Editing an antibody Fv against an Rrf2 family regulator

The target was an Rrf2 family transcriptional regulator from Chloroflexota.

Target sequence (residues unprefixed): MIRVKRRTDYAIRILLTLAKHTGEKRLSGKALQDECNVPQAFFRRIVADLARLGLVETISGPHGGVRLALPLREITLRQIVEGLEGPVALSECLLEHSTCPFGDACPVRPWWQHAQDALLQNLERASLDKLLDGVLPLVEDEA

Starting Fv (heavy chain H:, light chain L:, each numbered sequentially): VH: QVQLVESGGGLVKPGGSLRLSCAASGFTFKDYSMTWIRQAPGQGLEWVSYISDDGEFIYYADSVKGRFTISRDNAKNSLFLQMNSLRVEDTAVYYCARHSVKKGADVWGQGTTVTVSS VL: DIQMTQSPSSLSASVGDRVTITCRASQSIIDYLNWYQQKPGKAPKLLIYAASSLASGVPSRFSGSGSGTDFTLTISSLQPEDFATYYCQQHLQGHRVTFGQGTRLEIK

In silico complex, binder last:
Amino acid sequence: MIRVKRRTDYAIRILLTLAKHTGEKRLSGKALQDECNVPQAFFRRIVADLARLGLVETISGPHGGVRLALPLREITLRQIVEGLEGPVALSECLLEHSTCPFGDACPVRPWWQHAQDALLQNLERASLDKLLDGVLPLVEDEA
Amino acid sequence: QVQLVESGGGLVKPGGSLRLSCAASGFTFKDYSMTWIRQAPGQGLEWVSYISDDGEFIYYADSVKGRFTISRDNAKNSLFLQMNSLRVEDTAVYYCARHSVKKGADVWGQGTTVTVSS
Amino acid sequence: DIQMTQSPSSLSASVGDRVTITCRASQSIIDYLNWYQQKPGKAPKLLIYAASSLASGVPSRFSGSGSGTDFTLTISSLQPEDFATYYCQQHLQGHRVTFGQGTRLEIK
């Protein structure tokens, strides 16, 4: 199945919510949760995972909260997806330690590799500033 | 051509101060985050500090927190490291490096030497 | 912090040999792994980024592989100019980077 998990969609929502508030302003955990409308069952774990990835900072105490840890253009969909779900792989034969019946002569693996590289390249270009501004991927490049 | 040139190194006694500079040319300096990385004599590479393109995000290694201050002047294409309360273990070659989102530290200067000894 | 461990610490090899250097991360860094070459008295030079992508101007005898925690730099046919120290470096956490301790490569 090729789709991101619900918790990844929630993480993107949290990051976009923080992006609407300038990078130096912290939101309290409650204010952030309320604004991003993420279920309580997911919220604390996702914020912890984002902090582990270096995408947000959390500060304890009455003046604490959550803020982005990097500039908007340094946070990408690739980081979010692969950080939370692990490496993207379109086929088992692209995984490290995979066993392909055809071995190194597999006629299909090069096509899977090319498709995966294109996917990852697109996710790398999808930085948080572009997401916040609604920039579309196909409008920026001429073929 | 892309170039980074450090300056301001020298010999200083423990407890002293130095200010390092890094002059950038050949690229749009204001669009890049920057880092300082150091290398003690005969040792490996150690990250020191990071500053984002607009200066909003600043981070330090635990070994230098409270003593070092990173800054930048985008109008002058310059990066700085103010080093206070210097210790013998701060003796190193200090490199400035450009941060690329995809490639990390992709362009390095040639370094400036800081020697802290009594 | 994510710890990076290189192996071996040093090695000697002859021109034309195939050389491998390994790097292990203390936790998964996906493919956020760079390789640098540093010659004596010079700044480090980026060789490989994203675990396997060659930086501009790097000869094709250099290659990188791996993901997750285990990574390898390979020089397929060693040349005299490849005498250097090699470092791996993770940048999964953006600003917070860590380097391996380095591998000295000496040419016989």

All structures and binding outcomes here were computed, and none was measured experimentally.

1. Under H:p.Phe57Tyr/L:p.His95Asn, predicted affinity rose over the starting design. In CDR-H2, H:Tyr57 kept the old ring's packing against Arg67 and Ala69 to Pro71, gave up Leu68, and added a hydrogen bond to the Gly23 backbone. In CDR-L3, L:Asn95 rested on Leu70, which histidine had only grazed. H:Tyr59 also gained a hydrogen bond to Arg67. Either edit could have helped, and both were carried forward.

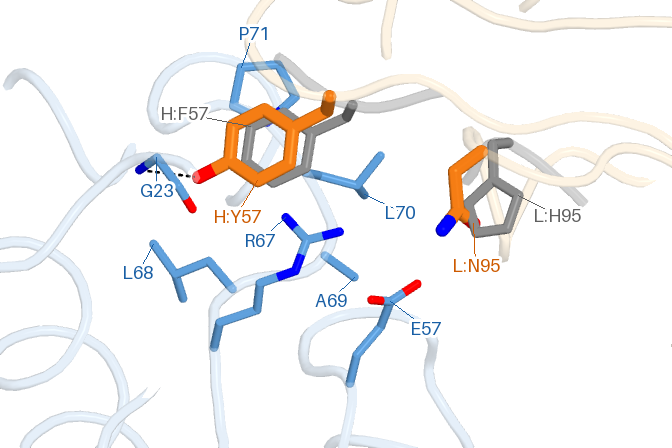
H:p.Phe57Tyr/L:p.His95Asn near Gly23 and Arg67 to Pro71, with old side chains gray, new ones orange and target residues blue. In every panel, a dashed line is a polar contact in that particular model; only those that persist from model to model count as bonds in the text.

2. Owing to L:p.Ile30Gly/L:p.Asn95Asp, the predicted complex weakened sharply, with no reliable pose. L:Ile30 in CDR-L1 had packed against Glu82, and L:Asn95 against Leu70. Glycine removed one contact surface, while aspartate put a charge where it had faced a hydrophobic residue, both plausible costs.

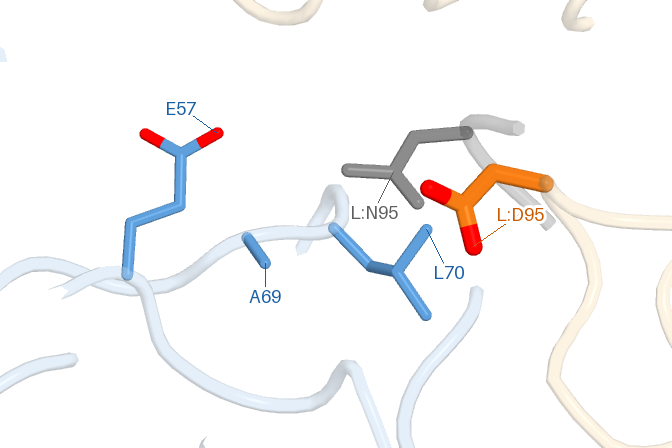
L:p.Asn95Asp with Glu57, Ala69 and Leu70.

3. Against the best design so far, H:p.Ser33Phe/L:p.Tyr32Pro/L:p.Leu92Arg greatly lowered predicted affinity, and the pose became uncertain. H:Ser33 had hydrogen-bonded to Glu74, L:Tyr32 had packed on Gln79, and L:Leu92 had brushed Leu53. Phenylalanine could not supply that bond, proline lacked the ring's reach, and arginine brought charge toward a leucine.

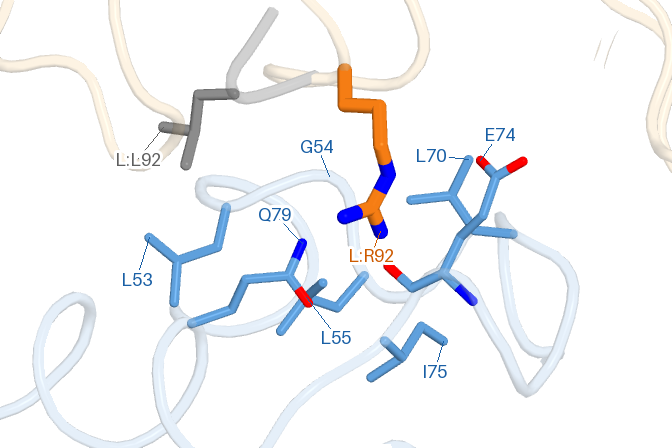
L:p.Leu92Arg, superimposed on the earlier design's pose, with Leu53, Leu70 and Gln79.

4. Under H:p.Lys102His/L:p.Asn95Met, predicted affinity fell steeply, leaving no dependable pose. H:Lys102 in CDR-H3 had only skimmed Glu124, although its charge may have mattered. Methionine might have suited Leu70 as a replacement for L:Asn95, so the contacts gave no clear explanation.

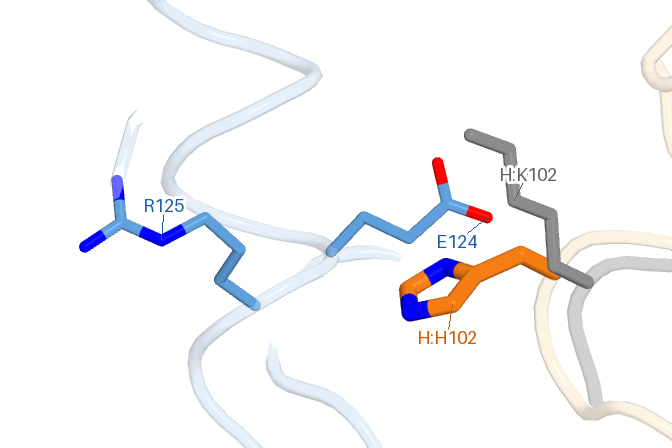
H:p.Lys102His with Glu124 and Arg125.

5. Owing to H:p.Tyr57Trp/L:p.Asn95Phe, the modelled complex weakened greatly and could not be placed with confidence. Both original residues had touched Leu70, and both replacements were larger. Crowding was one possible cause, and tryptophan also lacked the hydroxyl suited to reaching Gly23.

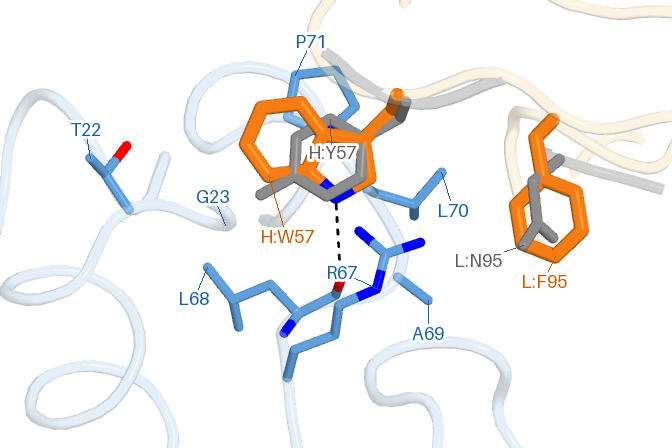
H:p.Tyr57Trp/L:p.Asn95Phe with Gly23 and Arg67 to Pro71.

6. Relative to the best design so far, L:p.Tyr32Leu/L:p.Leu92Val lowered predicted affinity severely, with no trustworthy pose. Leucine replaced the broad ring that had lain on Gln79, and valine shortened a side chain that had scarcely reached Leu53. Both may have left too little surface against these helical residues.

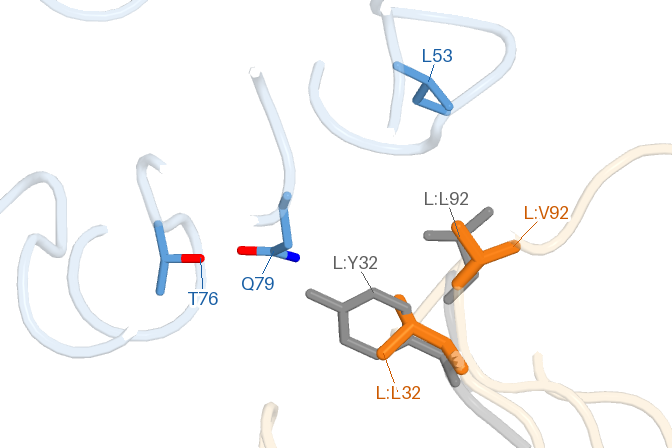
L:p.Tyr32Leu/L:p.Leu92Val with Leu53, Thr76 and Gln79.

7. Under H:p.Tyr50Met/H:p.Tyr59Leu, predicted affinity dropped far, and no clear pose emerged. In CDR-H2, H:Tyr50 had hydrogen-bonded to Glu74, and H:Tyr59 to Glu57, Arg67 and the Ala69 backbone. Neither nonpolar replacement could maintain this network, which probably accounted for the loss.

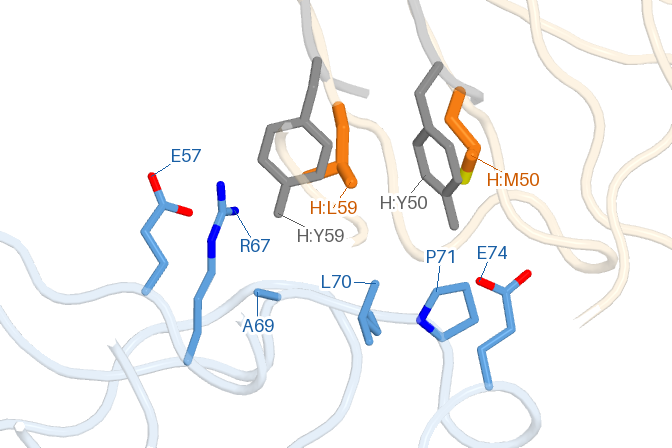
H:p.Tyr50Met/H:p.Tyr59Leu with Glu57, Arg67, Ala69 and Glu74.

8. Owing to H:p.Tyr50Arg/L:p.Tyr32Leu, the predicted complex weakened drastically and lacked a settled pose. Arginine could in principle have paired with Glu74 in place of the tyrosine's hydrogen bond. However, the ring on Gln79 was again removed, as in trial 6, so arginine could not be judged separately.

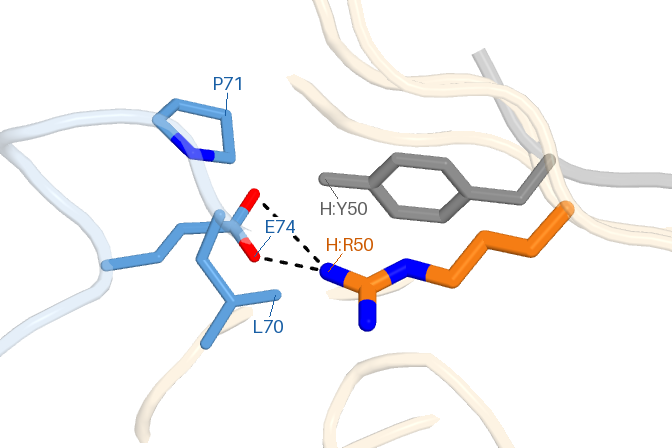
H:p.Tyr50Arg with Leu70, Pro71 and Glu74.

9. With the best design so far as the baseline, H:p.Ser33Ala/L:p.Gln93Ala lowered predicted affinity. H:Ala33 lost the serine's hydrogen bond to Glu74, and L:Ala93 traded a hydrogen bond to the Arg52 backbone for packing on Gly54. Bonds to Gly23 and Arg67 also disappeared. A new one from L:Asn95 to the Ala69 backbone apparently did not compensate.

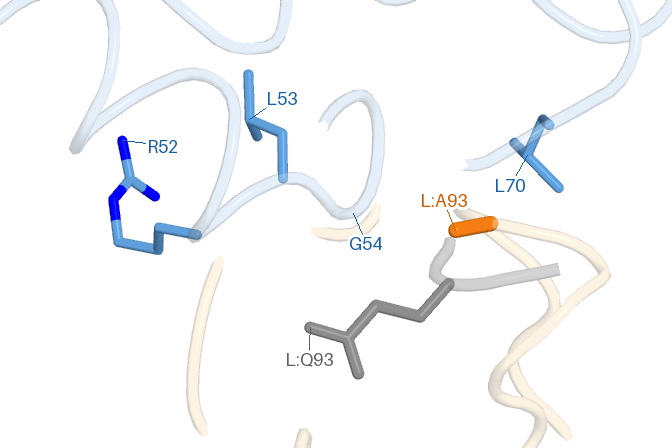
L:p.Gln93Ala with Arg52, Leu53 and Gly54.

10. Under H:p.Tyr57His/L:p.Asp31Glu, predicted affinity hardly moved. H:His57 still covered Ala69 to Pro71 and hydrogen-bonded to the backbone of Leu68 instead of Gly23, while L:Glu31 preserved the salt bridge to Arg78. Each replacement seemed able to do its predecessor's job, but neither was retained.

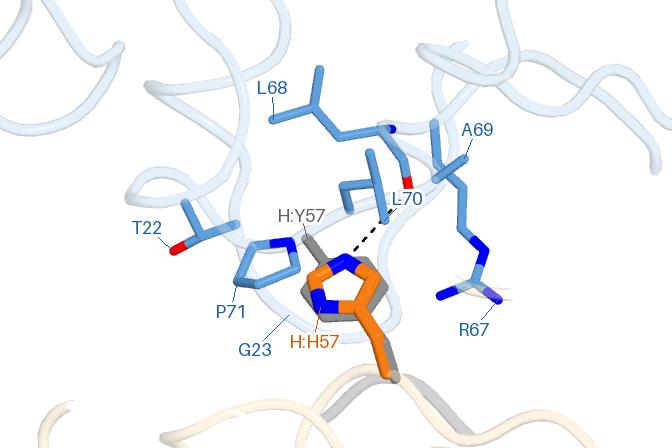
H:p.Tyr57His with Gly23 and Arg67 to Pro71.

11. With H:p.Asp53Tyr/L:p.Gln27His, the predicted complex stayed about as strong as before. H:Tyr53 in CDR-H2 exchanged a salt bridge to Arg73 for packing on Pro71 and Arg73, and L:His27 lost the glutamine's faint contact with Arg52. Ring packing may have offset the lost charge pair. The edits were not kept.

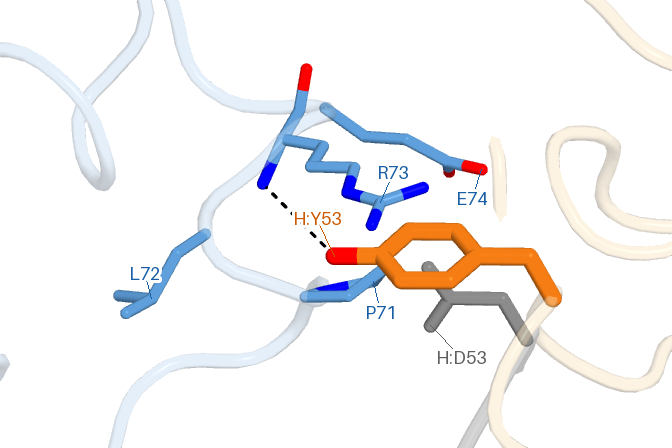
H:p.Asp53Tyr with Pro71 to Glu74.

12. Against the best design so far, H:p.Asp31Phe/H:p.Tyr57Arg greatly reduced predicted affinity, leaving the pose unresolved. H:Asp31 in CDR-H1 had held Arg73 through a salt bridge, packing and a backbone hydrogen bond. Phenylalanine removed its charge, while arginine replaced the ring on Ala69 to Pro71 and may have been repelled by Arg67.

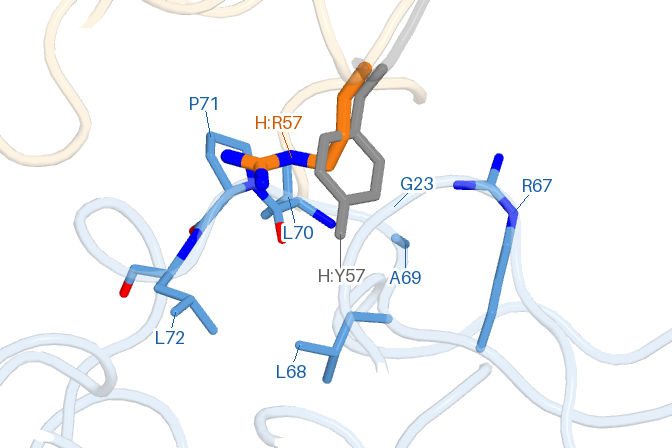
H:p.Tyr57Arg, superimposed on the earlier design's pose, with Gly23 and Arg67 to Leu72.

13. Under H:p.Tyr57Phe/H:p.His99Gln/L:p.Gly94Phe, predicted affinity fell a long way, with no credible pose. H:Phe57 had been accommodated in the starting design, so suspicion fell more on the other edits. H:His99 had only grazed Glu74, and L:Gly94 Leu70, but a bulky ring replacing glycine could have disturbed CDR-L3.

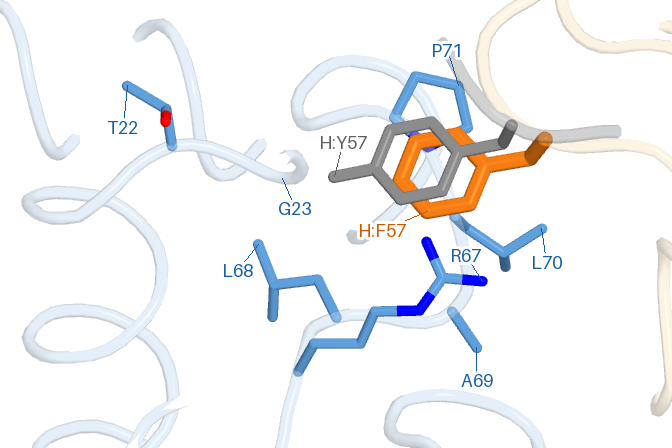
H:p.Tyr57Phe with Gly23 and Arg67 to Pro71.

14. Owing to H:p.Asp53Tyr/L:p.Asp31Gly, the predicted complex strengthened. H:Tyr53 again traded its salt bridge for packing on Pro71 and Arg73, now adding a hydrogen bond to the Arg73 backbone. L:Gly31 gave up the Arg78 salt bridge, while neighbouring L:Ile30 gained contact with Gly83. Since the tyrosine had brought no gain in trial 11, glycine probably contributed, perhaps by letting CDR-L1 settle against the helix. Both edits were carried forward.

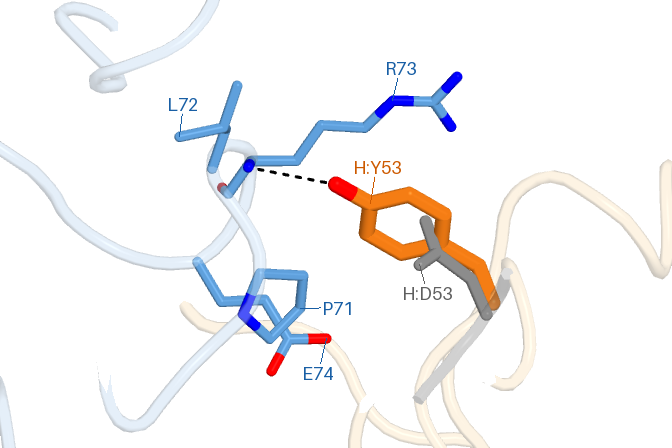
H:p.Asp53Tyr with Pro71, Leu72, Arg73 and Glu74.

15. Compared with this new best design so far, H:p.Glu56Asp/L:p.Ile30Leu/L:p.Tyr32Arg lowered predicted affinity. H:Asp56 lost a marginal contact with Gly23, and L:Leu30 kept Glu82 but lost Gly83. L:Arg32 still packed on Gln79, but forfeited the tyrosine's packing and hydrogen bond with Glu124 and sat near Arg78. Repulsion between the arginines was a likely contributor.

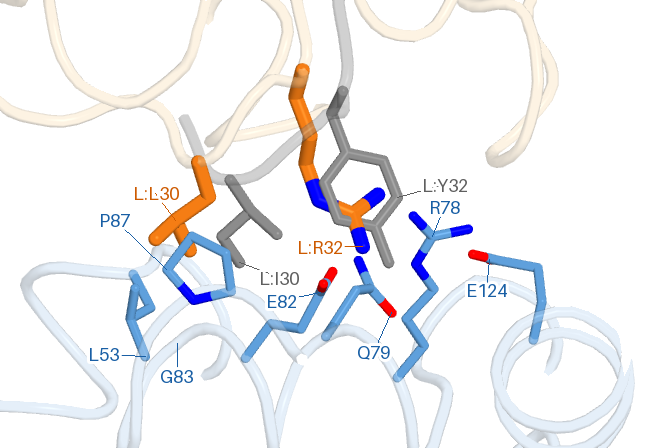
L:p.Ile30Leu/L:p.Tyr32Arg with Arg78, Gln79, Glu82, Gly83 and Glu124.

16. Under L:p.His91Tyr/L:p.Gly94Pro/L:p.Val97Thr, predicted affinity rose. L:Pro94 packed on Leu70, which glycine had scarcely reached, and L:Gln93 gained packing on Leu53 and Gly54. Proline may have both added nonpolar surface and stiffened CDR-L3. L:91 and L:97 made no stable target contact before or after, though they could have shaped the loop. All three edits were kept.

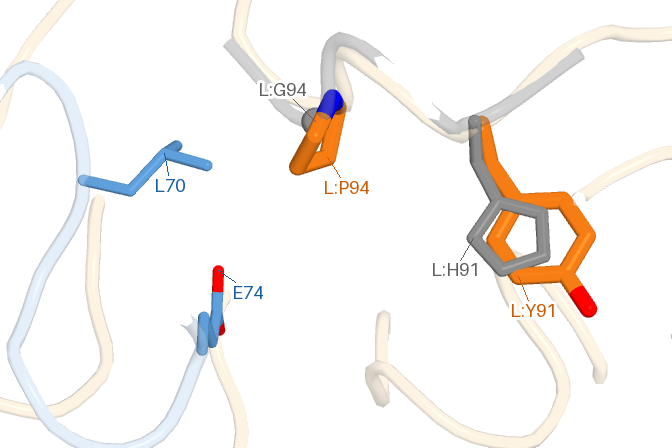
L:p.His91Tyr/L:p.Gly94Pro with Leu70 and Glu74.

The best design overall combined the edits of trials 1, 14 and 16. It had a confidently modelled interface and was predicted to bind far better than the starting Fv.

Final sequence: VH: QVQLVESGGGLVKPGGSLRLSCAASGFTFKDYSMTWIRQAPGQGLEWVSYISYDGEYIYYADSVKGRFTISRDNAKNSLFLQMNSLRVEDTAVYYCARHSVKKGADVWGQGTTVTVSS VL: DIQMTQSPSSLSASVGDRVTITCRASQSIIGYLNWYQQKPGKAPKLLIYAASSLASGVPSRFSGSGSGTDFTLTISSLQPEDFATYYCQQYLQPNRTTFGQGTRLEIK

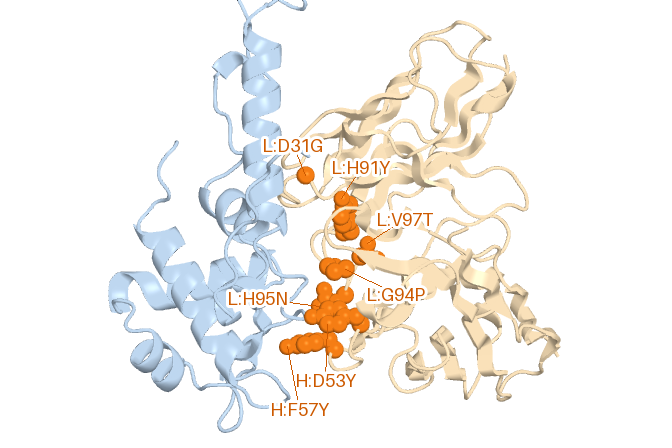
The final complex, with the target pale blue, the binder pale orange and side chains differing from the start as orange spheres.

Since edits always came in groups, preferences at single positions remained inferences. The predictions favored covering the target's Ala69 to Arg73 loop with moderately sized rings at H:53 and H:57, and with compact proline and asparagine at L:94 and L:95 against Leu70. They also favored keeping the polar partners: H:Ser33 and H:Tyr50 for Glu74, H:Tyr59 for Glu57, Arg67 and Ala69, H:Asp31 for Arg73, and L:Gln93 for the Arg52 backbone. The helix bearing Gln79, Glu82 and Gly83 was best met by L:Ile30 and L:Tyr32, the latter also reaching Glu124, whereas the salt bridges from H:53 and L:31 appeared dispensable. The predictions disfavored designs that placed bulky side chains or charge beside Leu70, put a positive charge near Arg78, replaced L:Tyr32, or stripped the hydroxyls facing Glu74.